Side-chain swaps in a minibinder designed against hydrogenase maturation protease

The target was hydrogenase maturation protease, with the sequence: MAVLIMGIGNYLMGDEGVGVHVAQRLAMEALPEGIDLLDGGTGGFFLMEYFENYPVVILIDATLDERPTGTIRIIEPRFAADFPRAMSTHDIGLRDLVEGLTILGKLPKIYLFAVSIAMVQPQQIELSPELEQGMPGLLEHVKTMAMNILKETAGQILA

The starting design was an 87-residue minibinder, with the sequence: MNLKFDEEYFKGGLSFEEQRLAVLIVILAKKILENEEMKKKAIETFRELIKHFGKEKSKKALENLIKFVNDEELKDAFKFLYKYFFN

The predicted pose of the binder on its target:
């Protein structure tokens, strides 16, 4: 196992669920060996063991950051403070999880796809039209990053 | 996180699961000390923690943290959780 793709968020709160939608849509595809996939939902702290077990984790999560809906930033956090605020109502958040992993000495390399949203939509599965329009590009970018990480790992071993 | 742990407690043979549980409880205790909103969230998260790890493991982990952690504010938060859930 070399790379975990983890989607997080609240599937029943519209755009807040975008990470879960990414994970669910990728689950319908054949992914290369060495790429694992997790619908993390609102698992919060209880996702900690998954981070412990992978050298690289690609996260997808929504953020309220005053950018246009669907804006994607890729962040490589090394500390809890590098994370945008979490949107989940069930979690104490990714920042706290990173704190815990740091104490345990088990923090992996993290690539965060921070997907900008304007609001959450209570009791709604459907993403906004803006997020749906961007979904194919987001899926391709996540897959491409995971594959590039695998190639870099293989190149380092063979070099 | 500025935690004062008794190294003997952690070096005394805790499994990875036990270490994870202890760290999670410390983080929740810190949130209890922050403000009332975070305190409410920490209480609910601790309830979920009990469901996940089990009542007996969660209770023992709190008892050990109360005994071995050298930070008085954190001890107060651990005792609050203990009374809230196990008293």

All structures and all judgments of binding given here came from computation, and none was measured in an experiment.

The first candidate, L28A/E48D, was a poorer predicted binder than the starting design. Binder L28, in helix 2, had rested against target F45 and I92, while binder E48, in helix 3, had lain against target F46. Both swaps shortened a side chain and may have left these hydrophobic residues less well covered. The candidate could not be placed reliably on the target, so its new contacts were unknown.

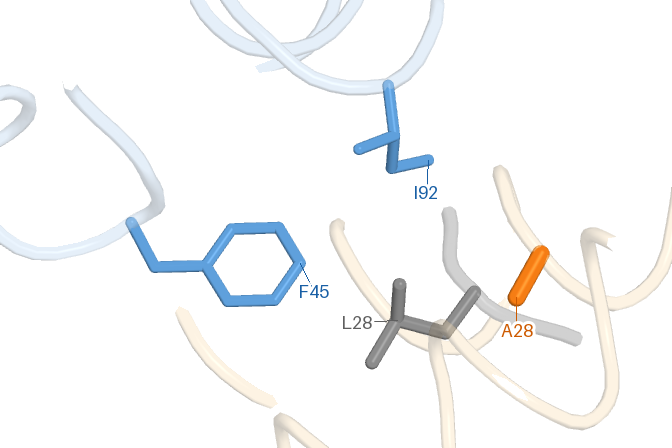
Binder swap L28A near target F45 and I92, with the old side chain in gray, the new one in orange and the target's residues in blue. Here and below, any dashes link polar atoms that lie close in one sampled model; a bond that most other predictions lack is treated as absent in the text.

With I27E/F53V, the modelled interface deteriorated sharply. Binder I27, in helix 2, had packed against target F45 and D96, and binder F53, in helix 3, against target F46. No dependable pose emerged. A carboxylate between an aromatic ring and an aspartate would plausibly be a poor fit, and valine has less reach than phenylalanine, but the two effects could not be separated.

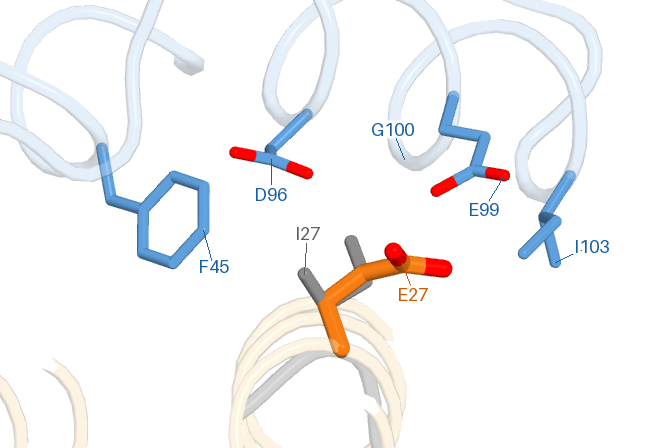
Binder swap I27E, laid onto the earlier design's pose, with target F45, D96, E99, G100 and I103.

R20E/K30R was disfavored by the calculation. In binder helix 2, R20 had formed salt bridges with target E49 and E52 while lying against target M48, and binder K30 had paired with target E99. Arginine preserved the charge at position 30, whereas glutamate reversed it at position 20. Repulsion from the target's acids was a possible cause, although the swaps came together and the resulting geometry was uncertain.

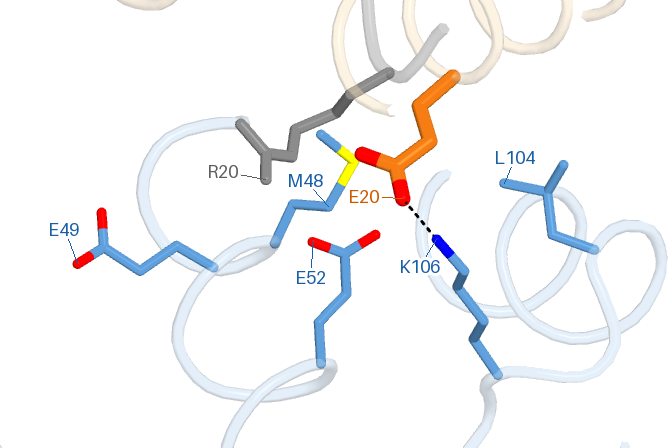
Binder swap R20E with target M48, E49, E52, L104 and K106.

Predicted affinity was much lower for R20H/I27Y. Histidine is shorter than arginine and mostly neutral, making it an unlikely substitute in the salt bridges to target E49 and E52. Tyrosine brought a large ring to the site where binder I27 had met target F45 and D96. Lost charge pairing, crowding or both could have been responsible, but the model gave no trustworthy arrangement to inspect.

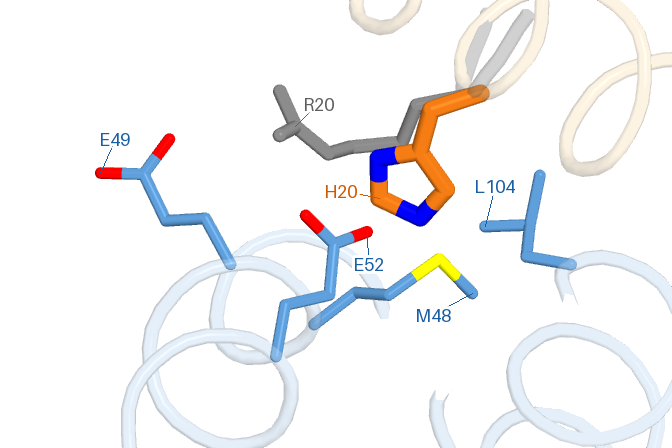
Binder swap R20H, superimposed on the earlier design's pose, with target M48, E49, E52 and L104.

Q19V/L28I, both in binder helix 2, was computed to be unfavorable, and the starting design remained the running best. Binder Q19 had only grazed target L104, whereas binder L28 had packed against target F45 and I92. The new contacts could not be assigned with confidence. Both incoming residues are beta-branched, which generally suits a helix less well, and isoleucine may also have fitted the leucine site poorly despite its equal size.

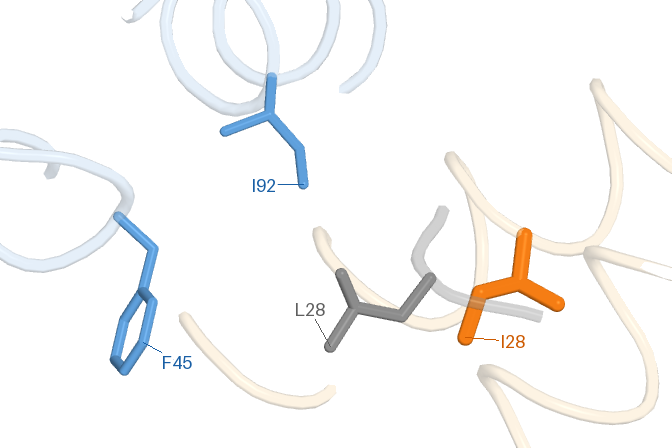
Binder swap L28I beside target F45 and I92.

The single swap L24M gave a better predicted binder and became the running best. Binder L24, in helix 2, had packed against target F45 and M48. Methionine kept both partners and also reached target F46, while binder T45 lost its contact with target F45. The longer, unbranched side chain probably followed the contour of this hydrophobic patch more closely, and its sulfur is generally well suited to lying against aromatic rings.

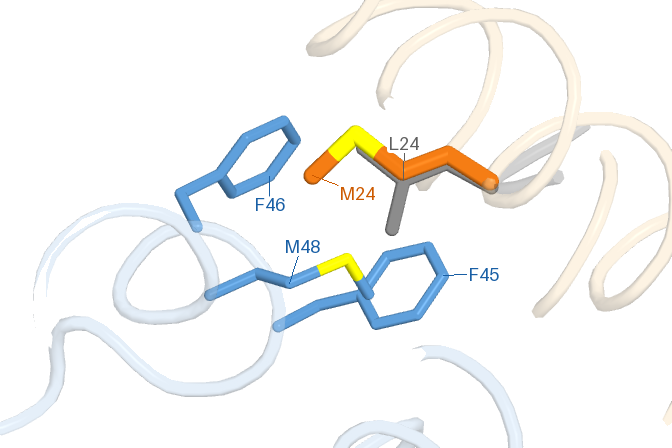
Binder swap L24M with target F45, F46 and M48.

M24F, at the same position, lowered the predicted affinity relative to the new running best. Phenylalanine still met target F45 and M48 but no longer engaged target F46, leaving the same partners that leucine had had. Added hydrophobic bulk therefore seemed insufficient here, perhaps because a rigid ring could not bend toward that residue as methionine did.

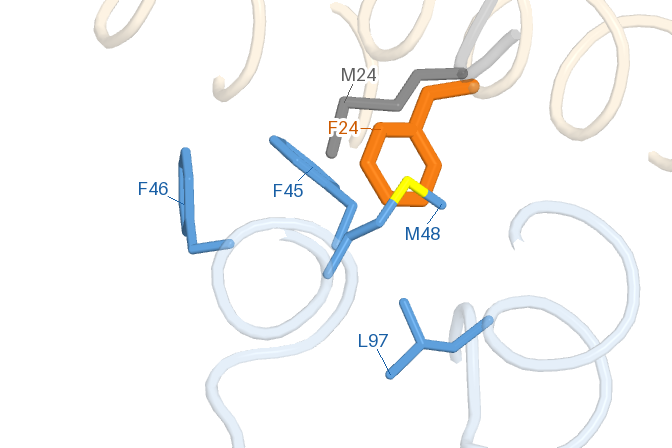
Binder swap M24F with target F45, F46, M48 and L97.

R20L/M24W was strongly disfavored by the calculation. Leucine removed the charge with which binder R20 had engaged target E49 and E52, and tryptophan put a bulky, rigid group where binder M24 had fitted against target F45, F46 and M48. Either change could have disrupted this part of helix 2. The candidate found no well-defined position on the target, and the share due to each swap remained open.

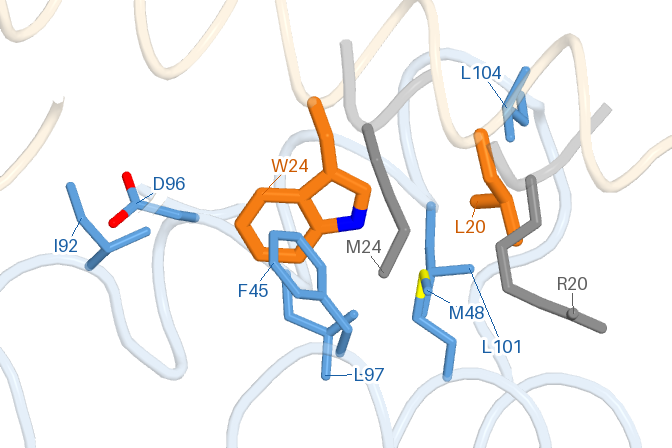
Binder swaps R20L/M24W with target F45, M48, I92, D96, L97, L101 and L104.

R20E, this time alone, produced a poorer predicted binder. The glutamate lay against target M48 and E52, but the salt bridges to target E49 and E52 were gone, and its negative charge now sat close to that of E52. Binder T45 regained its contact with target F45, which did not make up the difference. The isolated swap supported the inference that this acidic edge of the target preferred a positive partner.

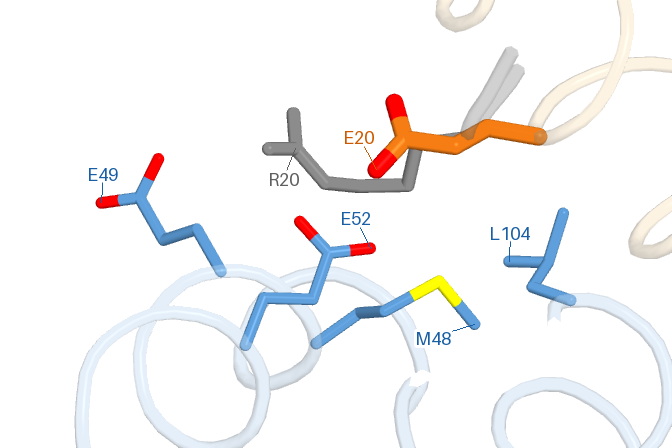
Binder swap R20E with target M48, E49, E52 and L104.

The modelled interface deteriorated greatly with L49K. Binder L49, in helix 3, had been part of a group of side chains covering target F46. No reliable complex was obtained with lysine, so the explanation rested on general chemistry: a charged amine is costly to bury, and a slender lysine chain would probably cover the ring less well than leucine. The size of the loss from a single swap suggested that this contact mattered considerably.

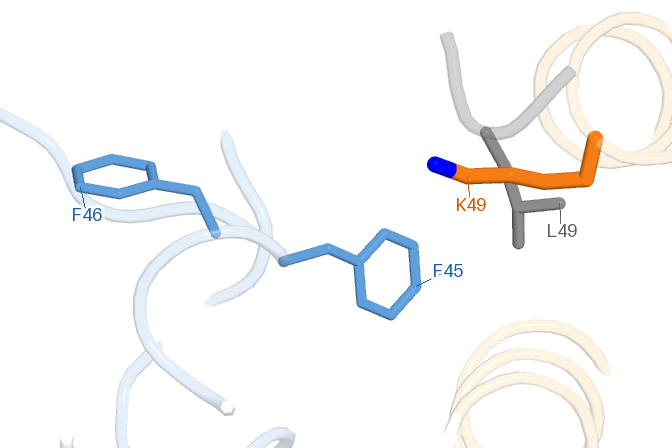
Binder swap L49K near target F45 and F46.

D6L/F16K was favored by the calculation, and both swaps were carried forward with M24. In helix 1, binder D6 had made no lasting contact, and the new leucine just brushed target I103. In helix 2, binder F16 had leaned on target K106, and the new lysine instead placed a like charge near it. These local changes hardly explained the gain. Elsewhere, however, binder F10 now packed against target L104, so helix 1 may have settled more closely onto the target.

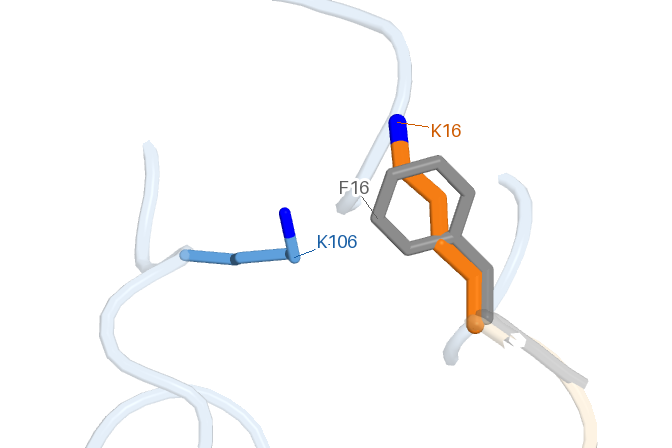
Binder swap F16K beside target K106.

M24L/A42G was a far poorer predicted binder than the running best. Leucine kept target F45 and M48 but gave up target F46, and glycine in helix 3 lost the light touch of binder A42 on target I92. The binder also shifted. Its V23 left target I103, and its I27 and L28 left target F45, while its L6 and L49 gained packing on target I103 and F45, respectively. Glycine may have loosened the helix, compounding the loss of methionine, but it was not tested alone.

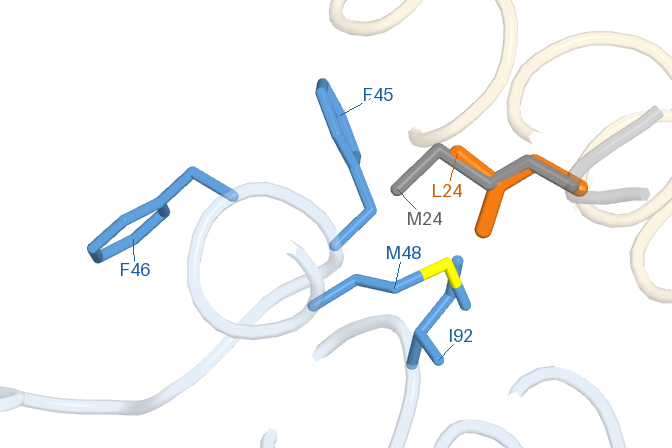
Binder swap M24L with target F45, F46, M48 and I92.

Predicted affinity was lower with R20N. Asparagine stayed in contact with target M48 and formed a hydrogen bond to target E52, but it lost the packing against target E49 and could not reproduce the salt bridges. Since a neutral residue fell short just as an acidic one had, avoiding repulsion appeared insufficient, and the length and positive charge of arginine probably made a contribution of their own.

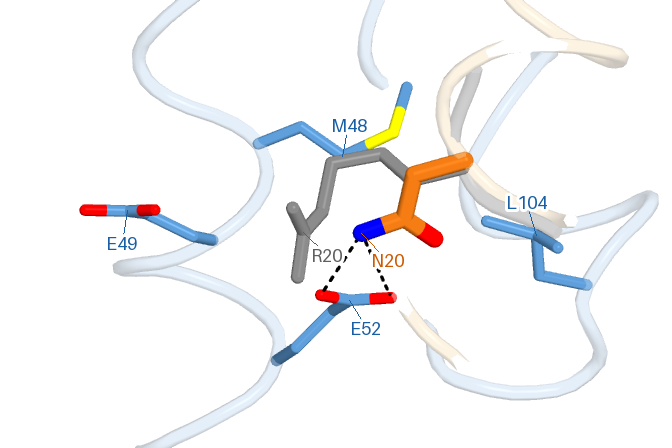
Binder swap R20N with target M48, E49, E52 and L104.

M38E left the predicted affinity essentially unchanged and was not retained. Binder M38, in helix 3, had rested on target I92, whereas glutamate made no persistent contact, and binder K31 gained packing against target D96. The methionine contact thus seemed dispensable, possibly because other binder side chains also covered target I92.

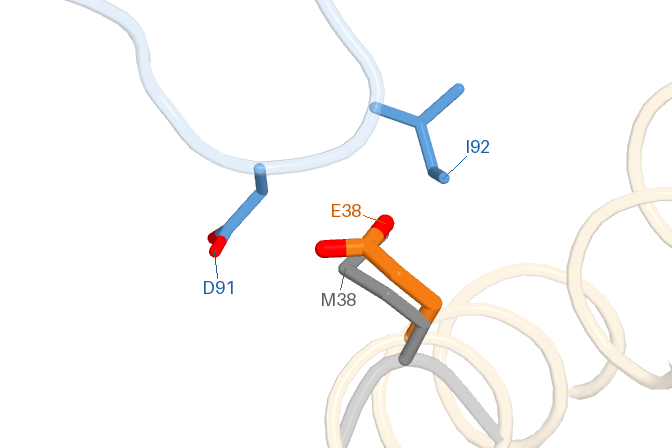
Binder swap M38E near target D91 and I92.

M24A/K41I was computed to be unfavorable. Alanine reached only target F45, giving up target F46 and M48. In helix 3, binder K41 had packed against target D91 and I92 and formed a salt bridge with D91, and isoleucine kept only the packing on D91. Binder L28 and M38 also lost target I92, and binder R20 no longer packed against target E49. New contacts from binder L6 to target I103 and from binder T45 to target F45 apparently did not offset the combined losses.

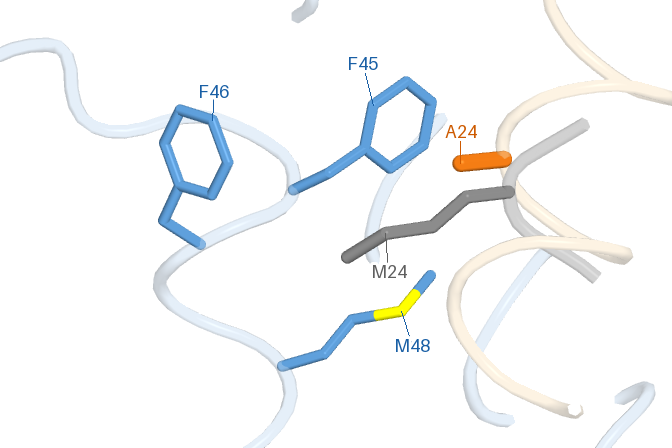
Binder swap M24A with target F45, F46 and M48.

K11S/T45I was computed to be roughly neutral, and the running best stayed as it was. Binder position 11, in helix 1, had no stable contact with the target as either lysine or serine. In helix 3, isoleucine lay against target F46 and I92 just as threonine had. The two residues share a beta-branched shape, which may have mattered more there than the hydroxyl group.

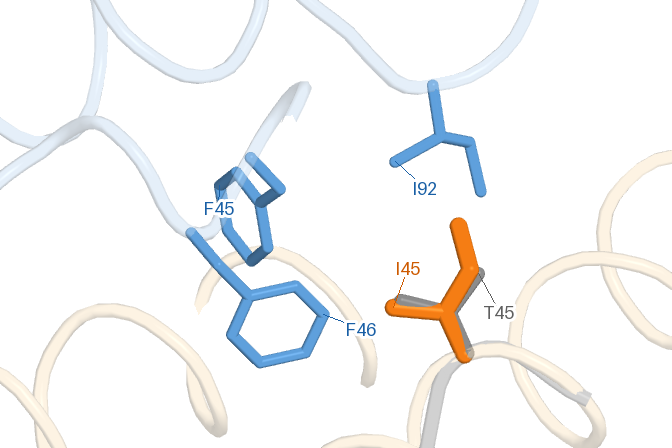
Binder swap T45I with target F45, F46 and I92.

With L3E/K31R, the modelled interface improved, and both swaps were kept. In helix 2, arginine preserved the packing of binder K31 on target I92 and its salt bridge to target D96, and added a bridge to target E99. In the binder's N-terminal loop, L3 had only skimmed target I103, whereas glutamate packed against it, though near the like charge of target E99. Binder I27 also gained target G100, and binder K41 gained target H90. The ability of arginine's broad guanidinium group to span neighboring acids offered a plausible explanation, but neither swap was isolated.

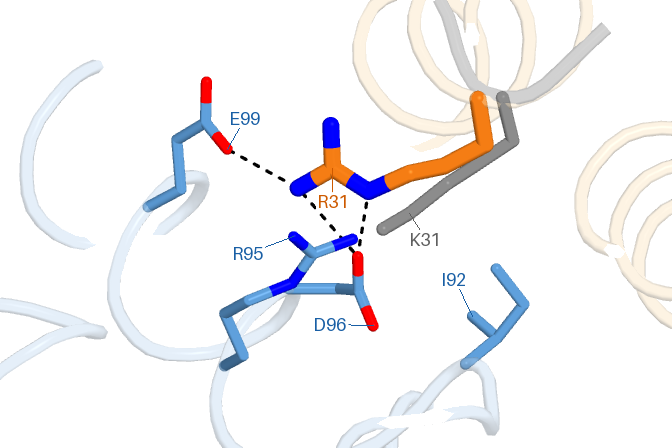
Binder swap K31R with target I92, R95, D96 and E99.

The best design overall carried L3E/D6L/F16K/L24M/K31R. It was a far better predicted binder than the starting design, and its interface was modelled with confidence. Its sequence was: MNEKFLEEYFKGGLSKEEQRLAVMIVILAKRILENEEMKKKAIETFRELIKHFGKEKSKKALENLIKFVNDEELKDAFKFLYKYFFN

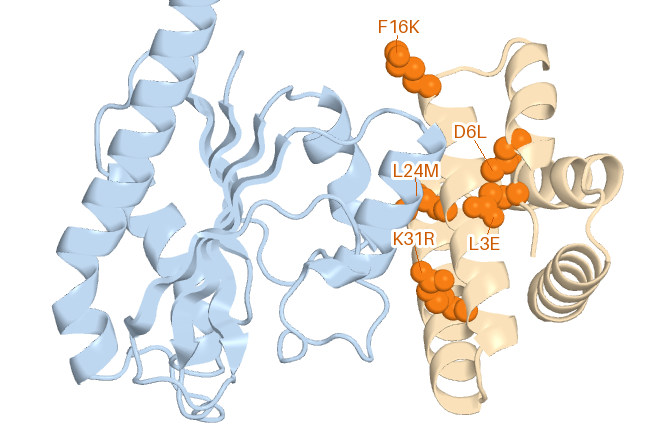
The whole final complex, with the target in pale blue, the binder in pale orange and the side chains that differ from the start as orange spheres.

Taken together, the predictions favored a binder that covered target F45, F46, M48 and I92 with closely fitting nonpolar side chains. Binder position 24 did best with flexible methionine, which reached target F46 where leucine and phenylalanine did not. Binder L49 on target F46 was strongly preferred to lysine. Binder I27 and L28 completed the cover of target F45, although the evidence for keeping them came only from paired swaps. Binder V23 extended the nonpolar surface to target G100, I103 and L104, with binder F10 also meeting L104.

Around this core, the calculation favored long, positive side chains facing the target's acids. The clearest case was binder R20 beside target E49 and E52, with the bridge to E52 present in the final model. That model also paired binder K30 with target E99, binder R31 with target D96 and E99, and binder K41 with target D91. Binder positions 11, 38 and 45 tolerated the swaps tried. The predictions argued against putting charge into the hydrophobic core, removing the arginine at binder position 20, or placing a rigid ring at position 24. Less directly, they also argued against shortening core side chains or introducing glycine into helix 3.